Sequence changes in a minibinder against a bacteriophage protein

The target is a bacteriophage protein from Mycobacteriaceae.

Target sequence: MLSDLLAGNAPSGFDEYTALTAGAQLRAKRRFDMASAVPWLAAMPNWEYEFEQYARLHSMQCCVLCDAKEFREYTYELPRLRDWVMDREVSEGLRRIALVHRGGRRELQVAFGKKLRYFALRPEQAEV

Starting binder sequence: GEAEVSILATGRPPEIVRVEVDARGVAEIELRGRRVRLRFDERRPVAEAAVGDERFLIVTLDRR

All structures and binding outcomes here are computational predictions, and none has been measured.

What happens when the binder changes from L to D at position 61? Predicted binding is far weaker. L61, on strand 6, lies against target Q25, whereas the aspartate variant cannot be placed reliably on the target. The starting design may depend on that leucine contact, and it remains the incumbent, the best design so far.

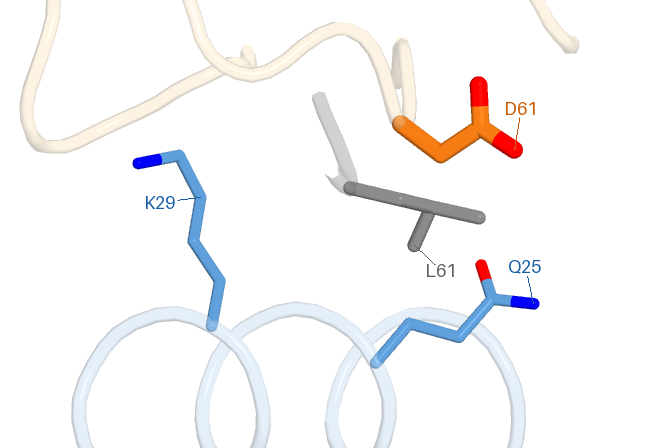
L to D at position 61 near target Q25 and K29, with the old side chain gray, the new one orange and target residues blue. Only one of the repeated predictions is pictured each time, with dashes for its possible hydrogen bonds; the discussion ignores those that don't recur across predictions.

How does R to I at position 43 fare? It scores far below the incumbent. The loop arginine rests on target C62, and with isoleucine no dependable binding arrangement emerges. A short, branched side chain may lack the reach needed here.

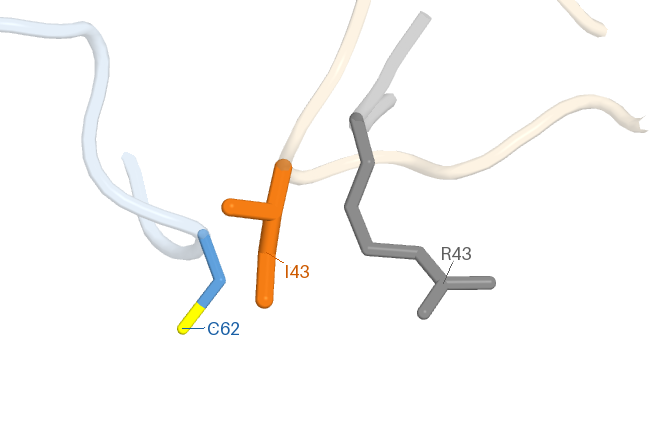
R to I at position 43, beside target C62.

What comes of T to N at position 10? Predicted affinity rises. In this loop, threonine only leans on target D15. Asparagine contacts target F14 and D15 and hydrogen-bonds to T18 and to the backbone of G13 and D15. The backbone of binder A9 also gains a hydrogen bond to target T18. An amide can both donate and accept hydrogen bonds, which probably suits this stretch of target backbone. The N10 variant becomes the incumbent.

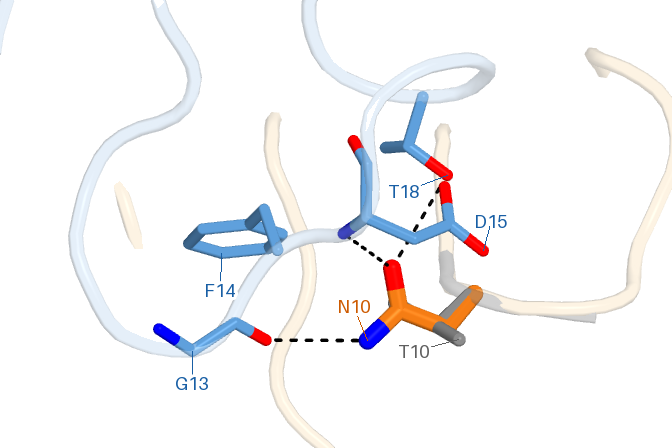
T to N at position 10, with target G13, F14, D15 and T18.

What if E to P at position 48 is paired with T to V at position 60? The pair is predicted to be neutral and is not kept. On strand 5, proline retains glutamate's contact with target M1 but loses F14. On strand 6, valine settles against target K29, which threonine only grazed. The effects may cancel, or both may be small.

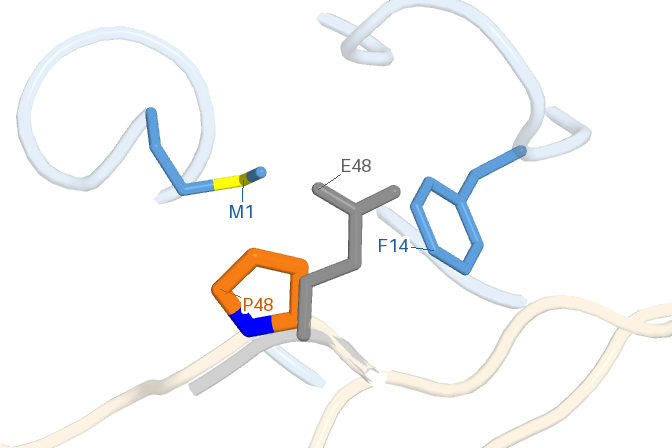
E to P at position 48, with target M1 and F14.

How does L to D at position 61 behave with N10 present? It is computed to be unfavorable, so leucine stays. Aspartate gives up the contact with target Q25 and finds no lasting partner, which plausibly leaves the loss uncompensated.

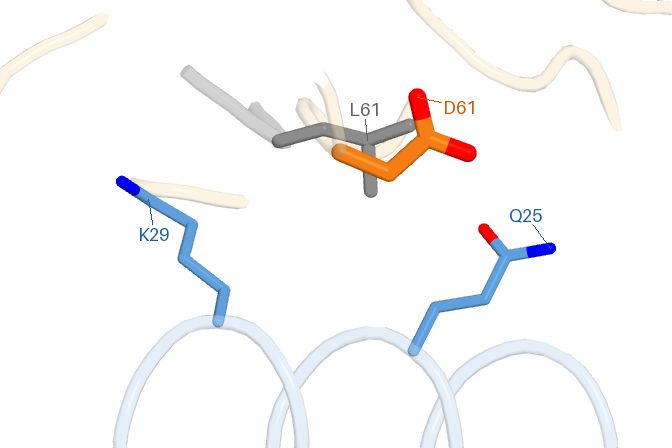
L to D at position 61, with target Q25 and K29.

What does L to F at position 57 do? Predicted affinity falls, and the change is dropped. This strand 6 leucine sits against target M1, L5 and F14. Phenylalanine keeps these and adds target P11, T18 and A22, while binder R43 and V46 pick up target C62 and M1, respectively. The contacts do not explain the decline, though the ring may crowd the site.

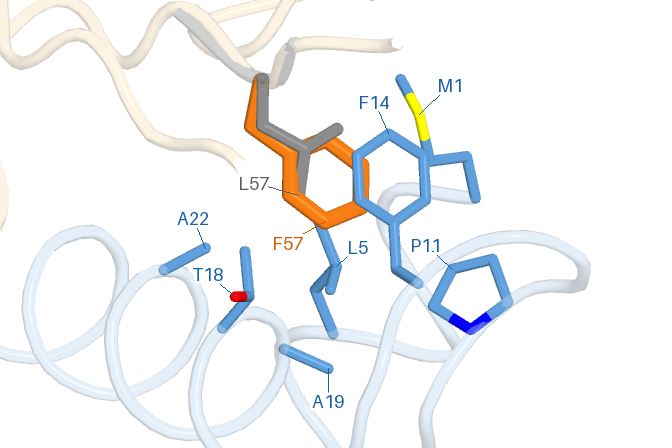
L to F at position 57, amid target M1, L5, P11, F14, T18 and A22.

What is the effect of V to Y at position 59? It is predicted to be strongly deleterious. Valine, on strand 6, fits against A22 and L26 of a target helix, and the tyrosine variant yields no trustworthy complex. That nonpolar spot probably has too little room for a large ring, and valine stays.

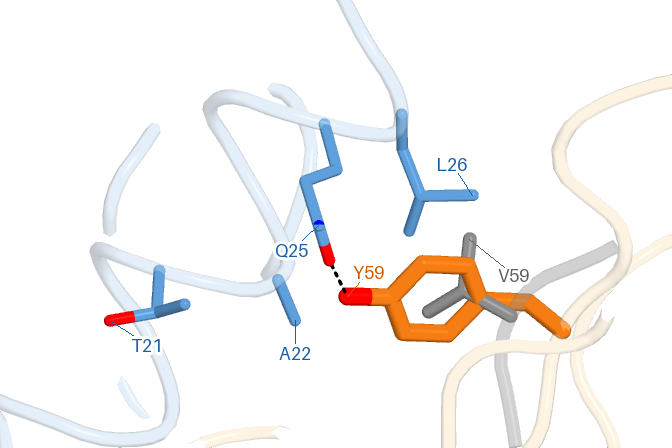
V to Y at position 59, facing target T21, A22, Q25 and L26.

Where does L to Y at position 61 leave the design? It scores below the incumbent and is set aside. Tyrosine meets target Q25 as leucine does, while binder T60 gains target K29 and binder D62 gains target F32. These contacts offer no clear reason for the result.

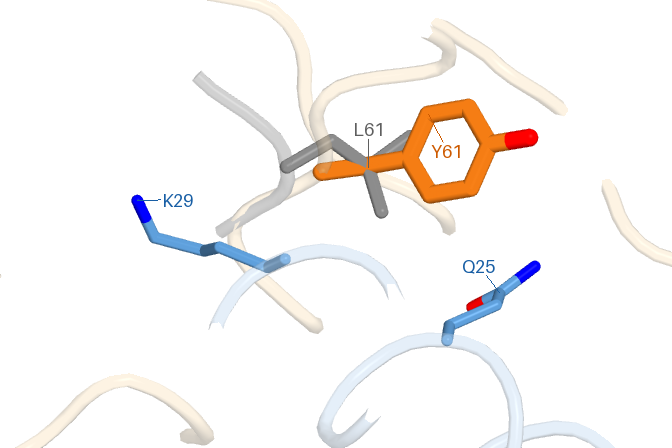
L to Y at position 61, with target Q25 and K29.

How does V to I at position 59 compare? Predicted binding is about the same, so valine is retained. Both side chains touch target A22 and L26. The site apparently accommodates a slightly larger aliphatic residue, though not tyrosine.

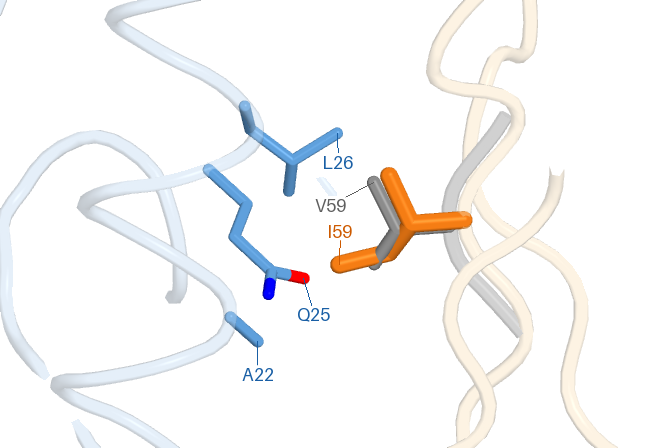
V to I at position 59, facing target A22, Q25 and L26.

What follows from F to V at position 56 together with L to Q at position 57? Predicted affinity falls sharply, and neither is kept. Binder F56 only brushes target F14, while L57 covers target M1, L5 and F14. The variant has no reliable placement. A polar amide on that hydrophobic patch is a likely cause, but this trial cannot separate the changes.

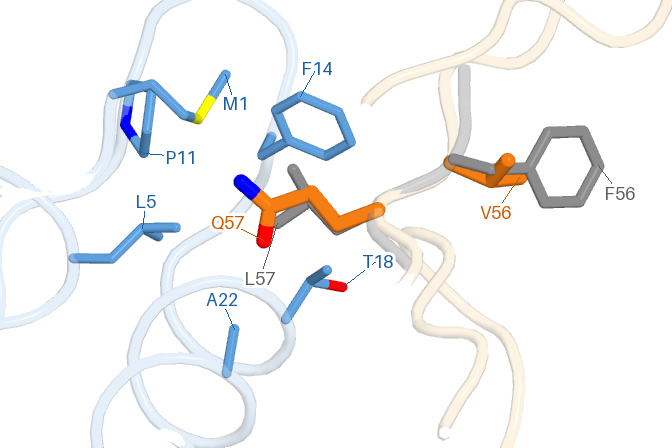
L to Q at position 57 and F to V at position 56, overlaid on the earlier design's pose near target M1, L5 and F14.

What about P to A at position 14? It is predicted to be neutral, and the incumbent stands. The loop proline skims target Y17, T21 and Q25, and alanine skims T21 and Q25, suggesting that little rests on this position.

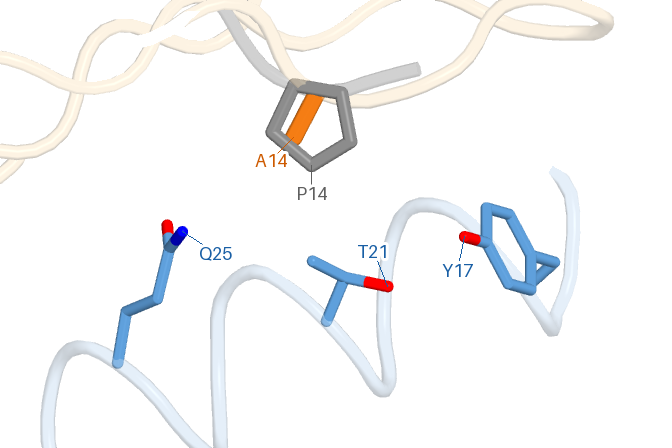
P to A at position 14, with target Y17, T21 and Q25.

How does the design respond to F to L at position 56? It scores level with the incumbent, which stays. Either residue makes only glancing contact with target F14. The ring seems dispensable, which strengthens the suspicion that glutamine at 57 hurt the earlier pair.

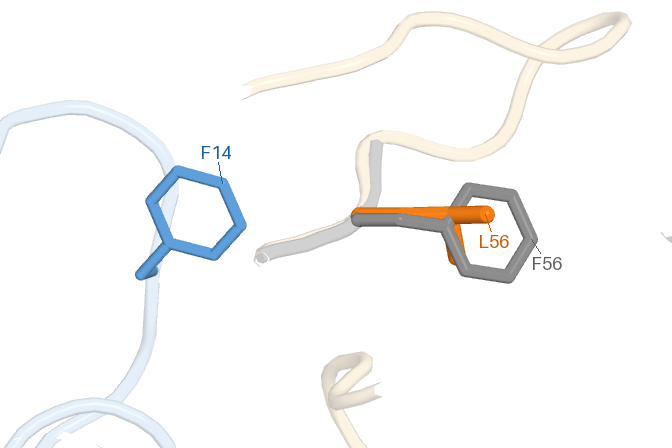
F to L at position 56, beside target F14.

What results from R to L at position 12? Predicted affinity holds steady, and arginine remains. Charged or nonpolar, this loop residue scarcely reaches target Y17, so its chemistry probably matters little to the interface.

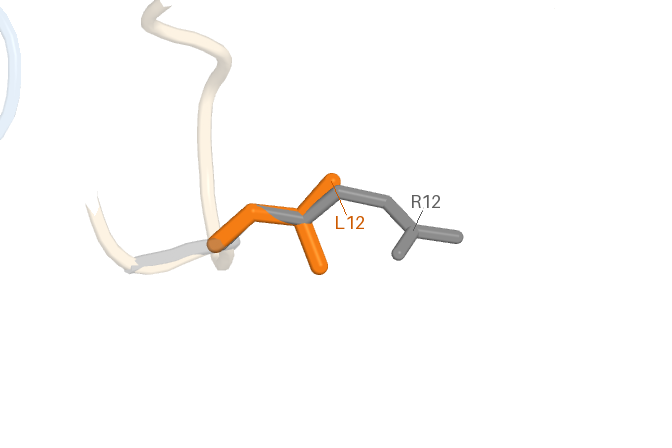
R to L at position 12, with no target residue near enough to draw.

What happens with E to Y at position 42 plus V to L at position 46? Predicted binding is stronger, and both enter the incumbent. The loop glutamate has no consistent partner, but tyrosine lies against target D33, M60, C63, V64 and D67 and hydrogen-bonds to D67. On strand 5, leucine keeps valine's contacts with target L2 and L5 but loses L26. Elsewhere, binder R43, V59 and T60 gain contacts, while P45, E48 and L57 shed some. Tyrosine's broad ring and hydroxyl offer a plausible explanation, although neither change is tested alone.

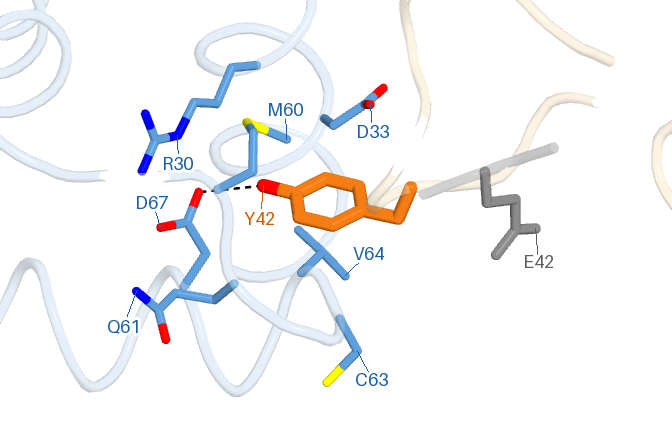
E to Y at position 42, among target D33, M60, C63, V64 and D67.

How does R to D at position 55 turn out? It is computed to be highly unfavorable and is discarded. From strand 6, arginine hydrogen-bonds to the backbone of target S12 and lies along F14. Aspartate, shorter and unable to donate that bond, hardly reaches F14. Binder L57 regains target M1, but binder A9 loses its bond to target T18, and binder Y42 loses target D33 and M60. Arginine may therefore help seat the whole binder.

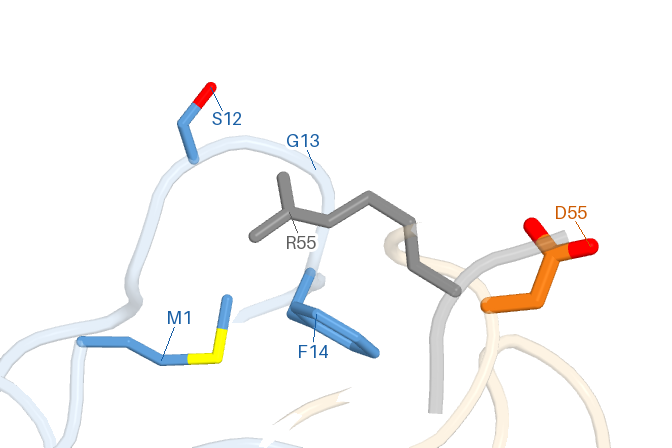
R to D at position 55, with target M1, S12, G13 and F14.

What does F to Y at position 56 bring? Predicted binding is essentially unchanged, so phenylalanine stays. Both rings sit at the fringe of target F14, and the added hydroxyl finds no target partner.

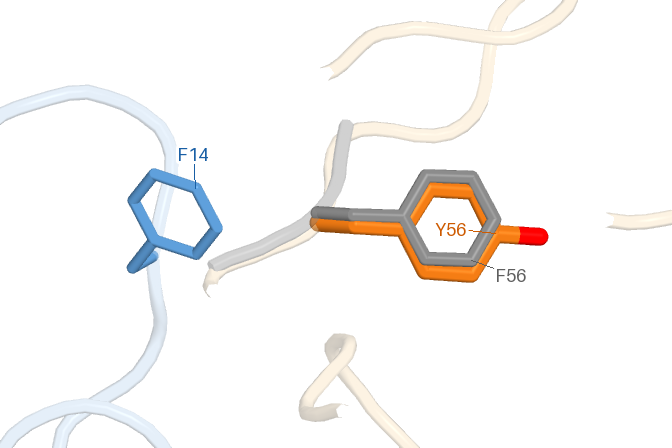
F to Y at position 56, beside target F14.

How does L to D at position 61 behave with N10, Y42 and L46 present? It is predicted to be beneficial and joins the incumbent. Aspartate trades target Q25 for K29, whose positive charge may suit it. Binder P45 also gains target K29 and binder R63 gains target F32, while binder P45, V59 and T60 lose target L2, Q25 and K29, respectively. The same change scores below earlier incumbents, so Y42 and L46 together perhaps position the binder to make use of it.

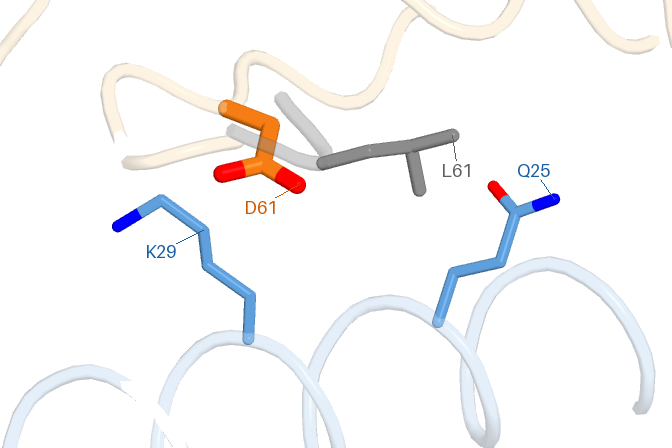
L to D at position 61, with target Q25 and K29.

What is the outcome of L to F at position 8? It scores about even with the incumbent and is not adopted. On strand 1, phenylalanine keeps leucine's contacts with target T21 and A22 and adds Q25. Among other shifts, binder D62 loses its salt bridge to target K29, and binder D61 nears the similarly charged target D33. Poorer charge pairing may offset the added packing.

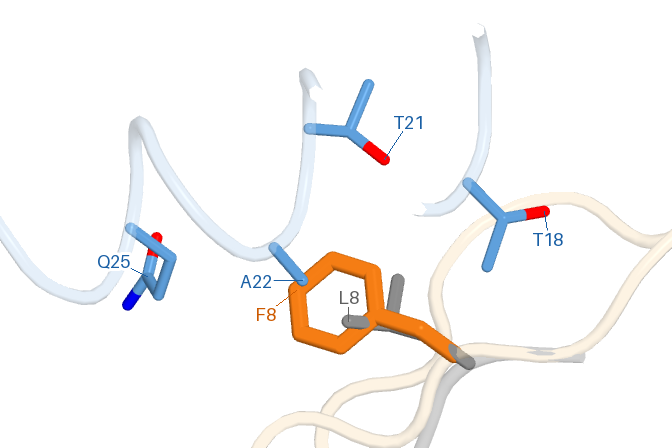
L to F at position 8, facing target T18, T21, A22 and Q25.

The best design overall carries N10, Y42, L46 and D61. It scores far above the start, and its interface is predicted with confidence.

Its sequence: GEAEVSILANGRPPEIVRVEVDARGVAEIELRGRRVRLRFDYRRPLAEAAVGDERFLIVTDDRR

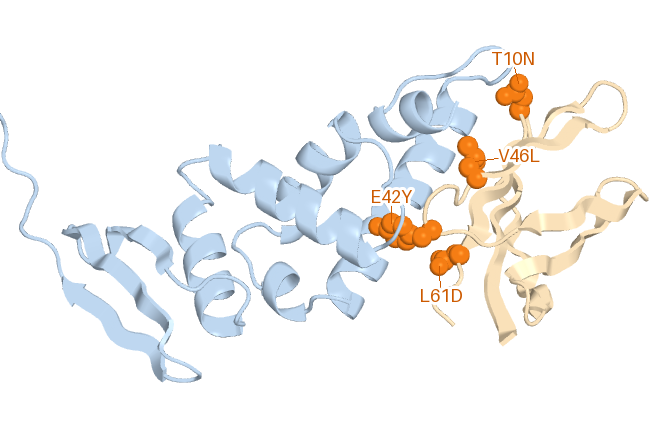
The whole final complex, with the target pale blue, the binder pale orange and side chains that differ from the start as orange spheres.

Against this target, the predictions favor moderately sized aliphatic side chains on the binder's strands: L46 against target L2 and L5, L57 against target L5 and F14, and valine or isoleucine at 59 against target A22 and L26. Position 8 accepts leucine or phenylalanine. Around this core they favor hydrogen bonders, with N10 and R55 reaching the backbone of the target loop from S12 to D15, and the untested S6 meeting target Q25. Binder Y42, introduced with L46, and the long R43 cover the target region from M60 to D67. Aspartate at 61, beside target K29, is favored only once Y42 and L46 are present.

The changes tried singly at binder positions 12, 14 and 56 matter little. The predictions argue against aromatic rings at 57, 59 and 61, against isoleucine at 43 or aspartate at 55, and probably against a polar residue at 57.